A binding site made mostly of loops poses a mixed chemical problem: aromatic rings lie among charged side chains and backbone groups, and a binder must complement them while displacing their water. Here the site belongs to a bacterial bulb-type lectin domain-containing protein, and the binder is a 67-residue miniprotein.

Target sequence: MPPNCWRSAISRITGRSRHQDDAAGSENYATTPVNAEFVGEHVPGNRVWNGTHVKYLTEQERQLYLLRAADGLLYDSQGRIYDTSAARTLWSPEGGRAIFAMDRNGRIYSAPHHILGQFHHSSFLAGRPVAGAGEIEVRQGRVVLISDHSTHYRPAREFTAQVLDSLNKQGIPAEEITVEFHQPPSVGS

Starting binder: MELAEFERELERLIVRFMRIVKASGLDWPYAVSSRAERLPPDAMNADPEKRQKLYDEIEYLVDNPYQ

This is the structural model for those sequences.
């Protein structure tokens, strides 16, 4: 069975799963870099995480974490409805949330695991800048909550607005999403 | 404090922190939370004596998020 059979169908329905094309350029989002104290964290023997290093995903590996939208609901890369009920993050240890990062083209990657010194928001884009990052709560494909809670990136609030914009453009009803801010309001407002 | 113990105790601190913030009914404690969140890498890199001091600092911040 071709691995992209249902992804091709979803792509034609949503139109956005093929938005990796730089020629469409008008939907490139501004990005914010990983915080400097984490630079080099992926190198064995680094001075950021003694005795371990953060896994930086290759382009091929990150496709396994890509979320896809169809009919107002989120699905994982295997076409299963996405649900974070069993997921945990470092700052949500009682469960129900997964970490996510969004790239400059609005693609959202998420994983149900967050492992101190081994797997963080920076893992998704291999330490490159993000257009948004935080935690996501999804119940049977319905996006319930987005936060900006990422120590690696600490994105200013406008980056979380970009995440909502991307979800909305993919057909996720963004007005139903609770936004939880762990970053203060912008001083430049 | 040994690294494995630090990792277990940090999770317990974070659970307690979230309960304190929820019970307070106040806004998220941005400055204190930011400071507390930046200490764990240093604690992981520290020897056991310094790790204990850093843990105590995290604990104080978590237990006093609004002063």

All structures are modeled, so read every effect on binding as a prediction, not a measurement. Each candidate is compared with the parent sequence, the best binder up to that point.

Binder loop residue D27 has no steady target contact. Could D to P at position 27 weaken the interaction?

Prediction: Unlikely; it should strengthen it, and the substitution is kept. P27 only grazes target P184, so the benefit may come from a stiffer loop or the removal of a charge.

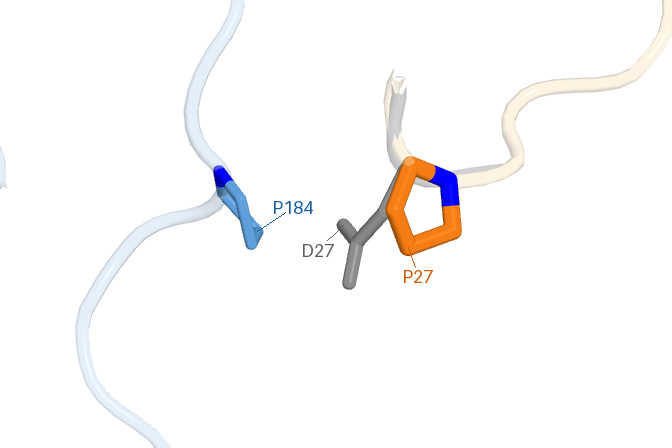
D to P at position 27 near target P184, with the old side chain gray, the new one orange and target residues blue. Each close-up shows one of several predicted models, with close polar atoms joined by dashes; a bond that most other predictions lack is treated as absent in the text.

In binder helix 2, S34 hydrogen-bonds to target E37, while R38 forms a salt bridge with that glutamate and contacts target V48 and W49. Do S to W at position 34 and R to Y at position 38 leave binding unchanged?

Prediction: No, modeled binding goes down. W34 meets target R154 and P184, Y38 meets target E37, T151 and R154, and the binder shifts. Either added bulk or the lost salt bridge could be responsible.

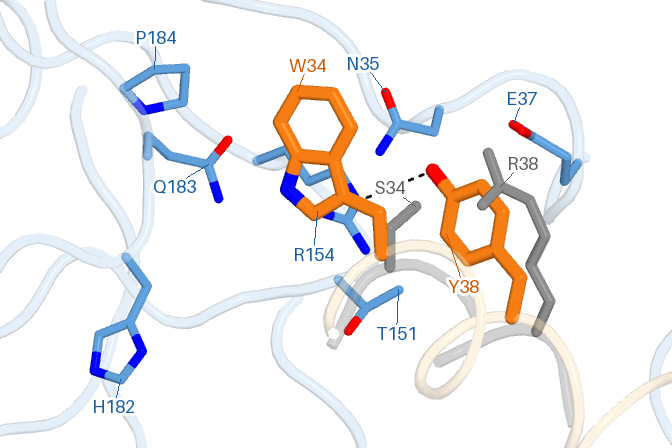
S to W at position 34 and R to Y at position 38, near target E37, T151, R154 and P184.

Y30, in binder helix 2, lies against target T151 and R154 and hydrogen-bonds to Q183. Weaker or stronger: the binder with Y to L at position 30?

Prediction: Far weaker. This candidate cannot be placed reliably on the target, so its contacts are unknown. Leucine probably cannot replace tyrosine's flat ring and hydroxyl.

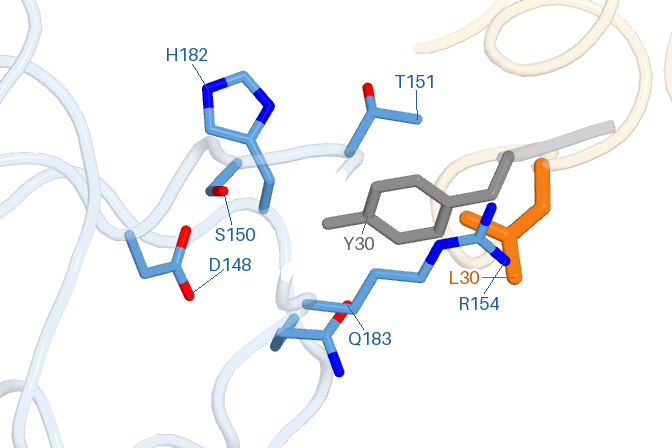
Y to L at position 30, overlaid on the parent pose beside target T151, R154 and Q183.

In binder helix 2, A31 has no lasting target partner, and P41 rests on target W49 and L116. Does the candidate with A to D at position 31 and P to V at position 41 outperform the parent sequence?

Prediction: Yes, it should bind better, and both substitutions carry forward. D31 forms a salt bridge with target R154, while V41 keeps proline's partners. Charge pairing, a more regular helix or both may help.

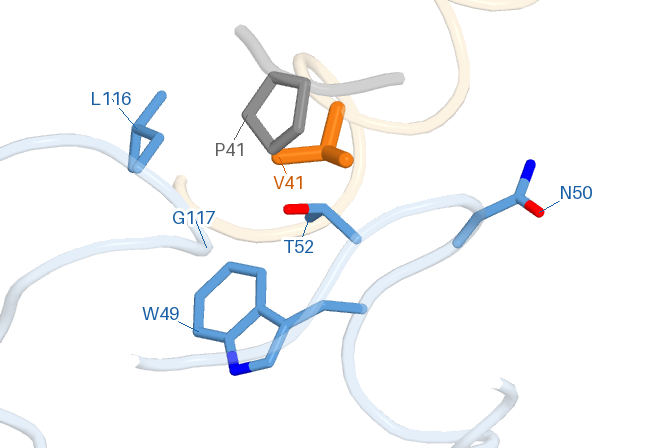
P to V at position 41 beside target W49 and L116.

Binder loop residue W28 touches target W91, H149 and H182, with a hydrogen bond to H149. Could W to M at position 28 weaken the interaction?

Prediction: Unlikely; tighter binding is expected, and this becomes the parent sequence. M28 still touches both histidines and retains a backbone hydrogen bond with H182, while binder S33 gains a hydrogen bond to target T151. A slimmer side chain may let its neighbors settle.

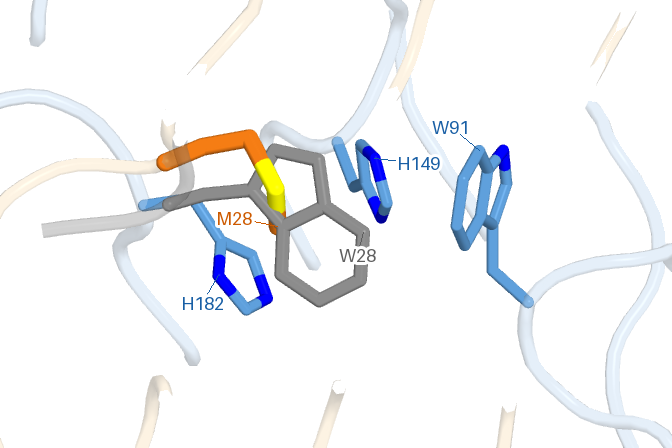
W to M at position 28 among target W91, H149 and H182.

Binder Y30 contacts target T151, R154 and Q183; the binder's own E37, in helix 2, sits among target W49, L90, W91, L116 and T151. Do Y to W at position 30 and E to D at position 37 leave binding unchanged?

Prediction: No, computed binding falls sharply. The binder moves, with W30 along target H182 to P185 and D37 by target H149 and T151. Leaving the hydrophobic cluster probably hurts, though this pair cannot separate the two effects.

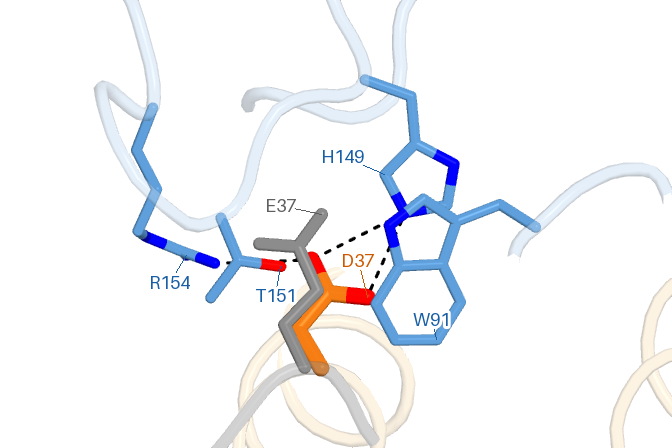
E to D at position 37 near target W91, H149, T151 and R154.

Binder R38 pairs with target E37 and leans on target W49. Weaker or stronger: the binder with R to K at position 38?

Prediction: Neither, so arginine stays. K38 preserves both interactions, suggesting that either long, positive side chain serves here.

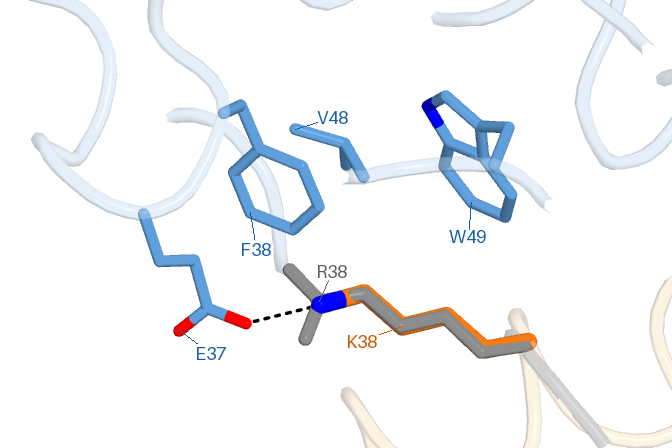
R to K at position 38 beside target E37 and W49.

V15, in binder helix 1, brushes target P93 and E94, while binder Y30 meets target T151, R154 and Q183. Does the candidate with V to H at position 15 and Y to L at position 30 outperform the parent sequence?

Prediction: No, it should underperform by a wide margin. H15 touches P93, and L30 retains only R154. Since L30 alone is so costly in an earlier parent, it is the likelier cause.

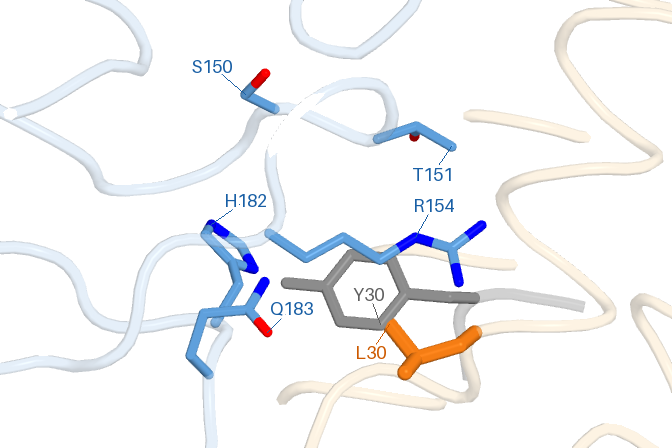
Y to L at position 30 near target T151, R154 and Q183.

Binder P27 now rests against target P184. Could P to Y at position 27 weaken the interaction?

Prediction: Unlikely; it should stay similar, and proline remains. Y27 spreads over target H182, Q183 and P184, but hydrogen bonds elsewhere disappear, perhaps offsetting that gain. Proline's rigidity thus seems dispensable.

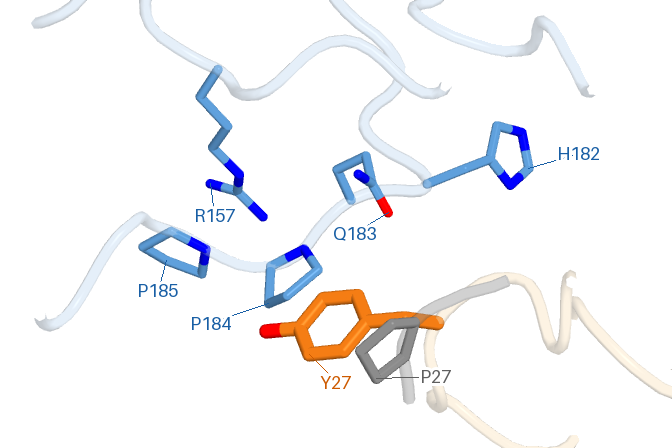
P to Y at position 27 beside target H182, Q183 and P184.

I14, in binder helix 1, contacts target L90, W91 and P93, and binder V41 covers target W49 and L116. Do I to V at position 14 and V to K at position 41 leave binding unchanged?

Prediction: No, binding is expected to drop. V14 trades target L90 for W6, and K41 turns toward target N50 and T52. Poorer hydrophobic packing at either position could explain the decline.

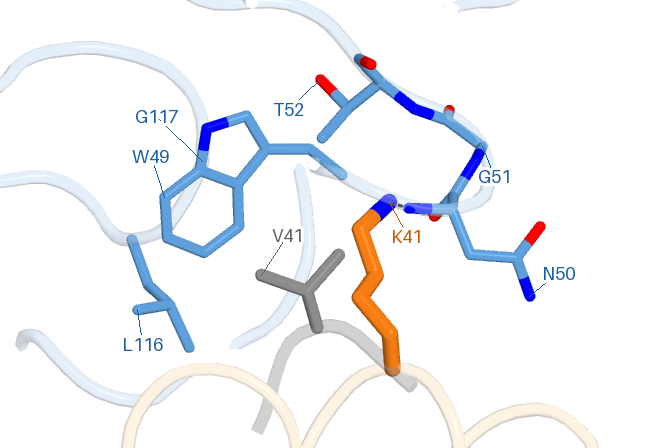
V to K at position 41 near target W49, N50, T52 and L116.

Binder I14 lies against target L90, W91 and P93, with neighboring V15 skimming target P93 and E94. Weaker or stronger: the binder with I to M at position 14 and V to I at position 15?

Prediction: Weaker. I15 presses on P93 and E94, but M14 loses L90, and binder F17 leaves target W91 as the pose changes. This helix face appears sensitive to shape even when it stays hydrophobic.

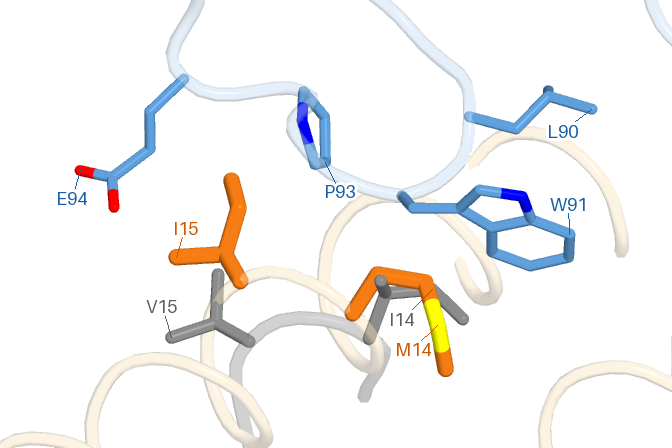
I to M at position 14 and V to I at position 15, beside target L90, W91, P93 and E94.

Binder E37 reaches target W49, L90, L116 and T151 and hydrogen-bonds to W91. Does the candidate with only E to D at position 37 outperform the parent sequence?

Prediction: No, modeled binding is far poorer. The binder is displaced, and D37 touches W91 and T151 and bonds to target H149, but loses W49, L90 and L116. Aspartate keeps the charge yet is probably too short to fill this pocket.

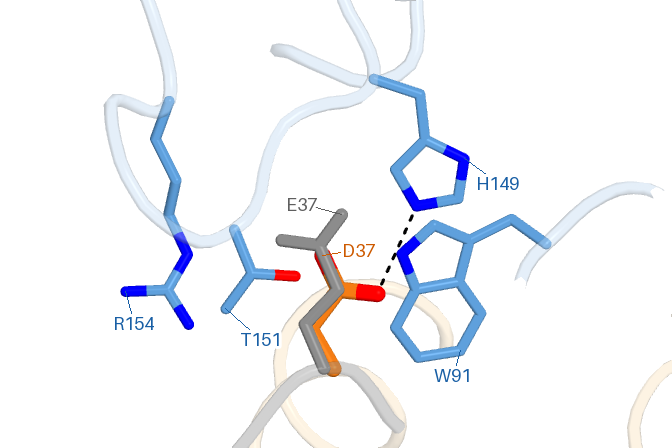
E to D at position 37, with target W91, H149, T151 and R154.

The same binder glutamate holds its negative charge among those target tryptophans and leucines. Could E to M at position 37 weaken the interaction?

Prediction: Unlikely; it should strengthen it, and methionine joins the parent sequence. M37 gives up the hydrogen bond but keeps the packing partners and adds target F38. It plausibly supplies the reach that aspartate lacks without the cost of burying a charge.

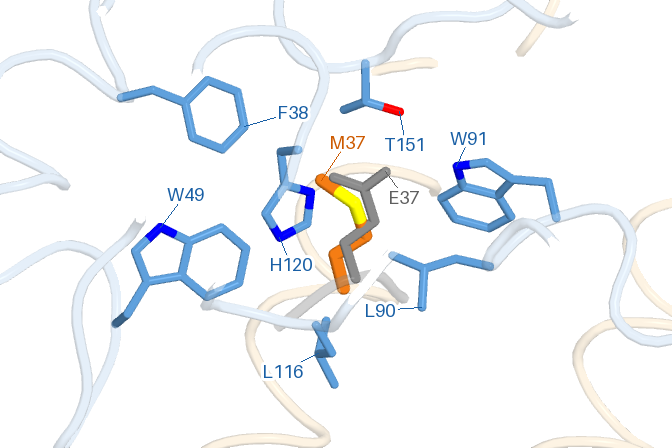
E to M at position 37 among target F38, W49, L90, W91 and L116.

M44, in binder helix 2, makes glancing contact with target L116. Does M to W at position 44 leave binding unchanged?

Prediction: No, computed binding goes down. W44 engages target W49, N50, T52 and L116, but the binder repositions, and its F17 and M18 lose target W91. The local gain seems to come at the expense of helix 1.

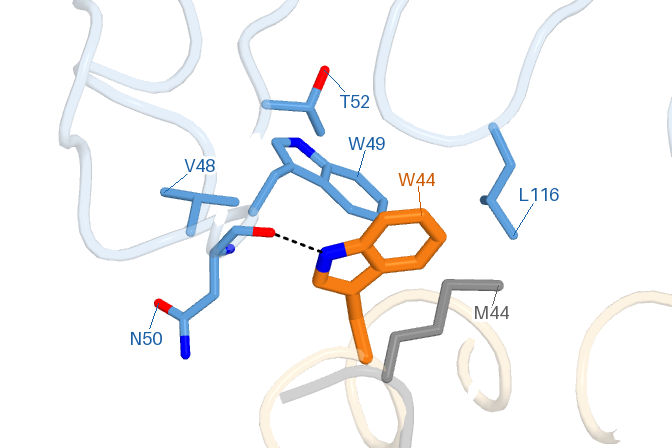
M to W at position 44 near target W49, N50, T52 and L116.

A36, in binder helix 2, just reaches target W91. Weaker or stronger: the binder with A to I at position 36?

Prediction: Neither, so alanine is retained. I36 sits more fully against W91, and the contacts do not explain why this brings no benefit.

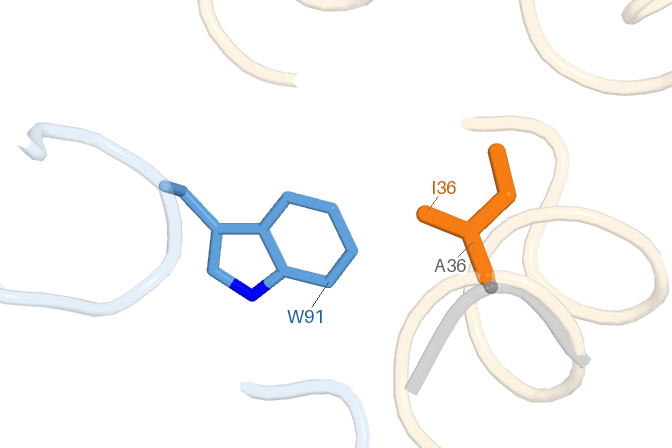
A to I at position 36 beside target W91.

The best candidate overall carries P27, M28, D31, M37 and V41. It has a confidently modeled interface and is predicted to bind far better than the starting binder.

Final binder: MELAEFERELERLIVRFMRIVKASGLPMPYDVSSRAMRLPVDAMNADPEKRQKLYDEIEYLVDNPYQ

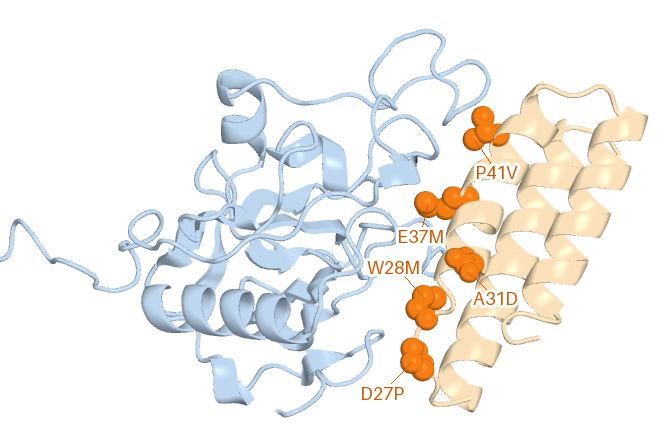
The final complex, with the target pale blue, the binder pale orange and side chains that differ from the start as orange spheres.

For this target, the predictions favor a long, uncharged side chain at binder position 37, filling the pocket of target F38, W49, L90, W91 and L116, and tyrosine at position 30 against target T151 and R154. Hydrophobic residues support this core: binder I14, F17 and M18 on target W91, and binder V41 on target W49 and L116. In the binder loop, methionine is preferred to tryptophan at 28, and either proline or tyrosine suits 27.

Around the edge, the models pair arginine or lysine at binder position 38 with target E37, and binder E11 and R19 with target R88 and E94. The role of binder D31 is less certain, since it arrives together with V41 and its salt bridge is absent from the final model.

The predictions argue most strongly against aspartate at 37 and leucine at 30. They also disfavor tryptophan at 44 and the paired substitutions tried at 34 and 38, 14 and 15, and 14 and 41. Most of these losses accompany a shift that takes binder F17 off target W91, so added contacts should not come at the price of that packing.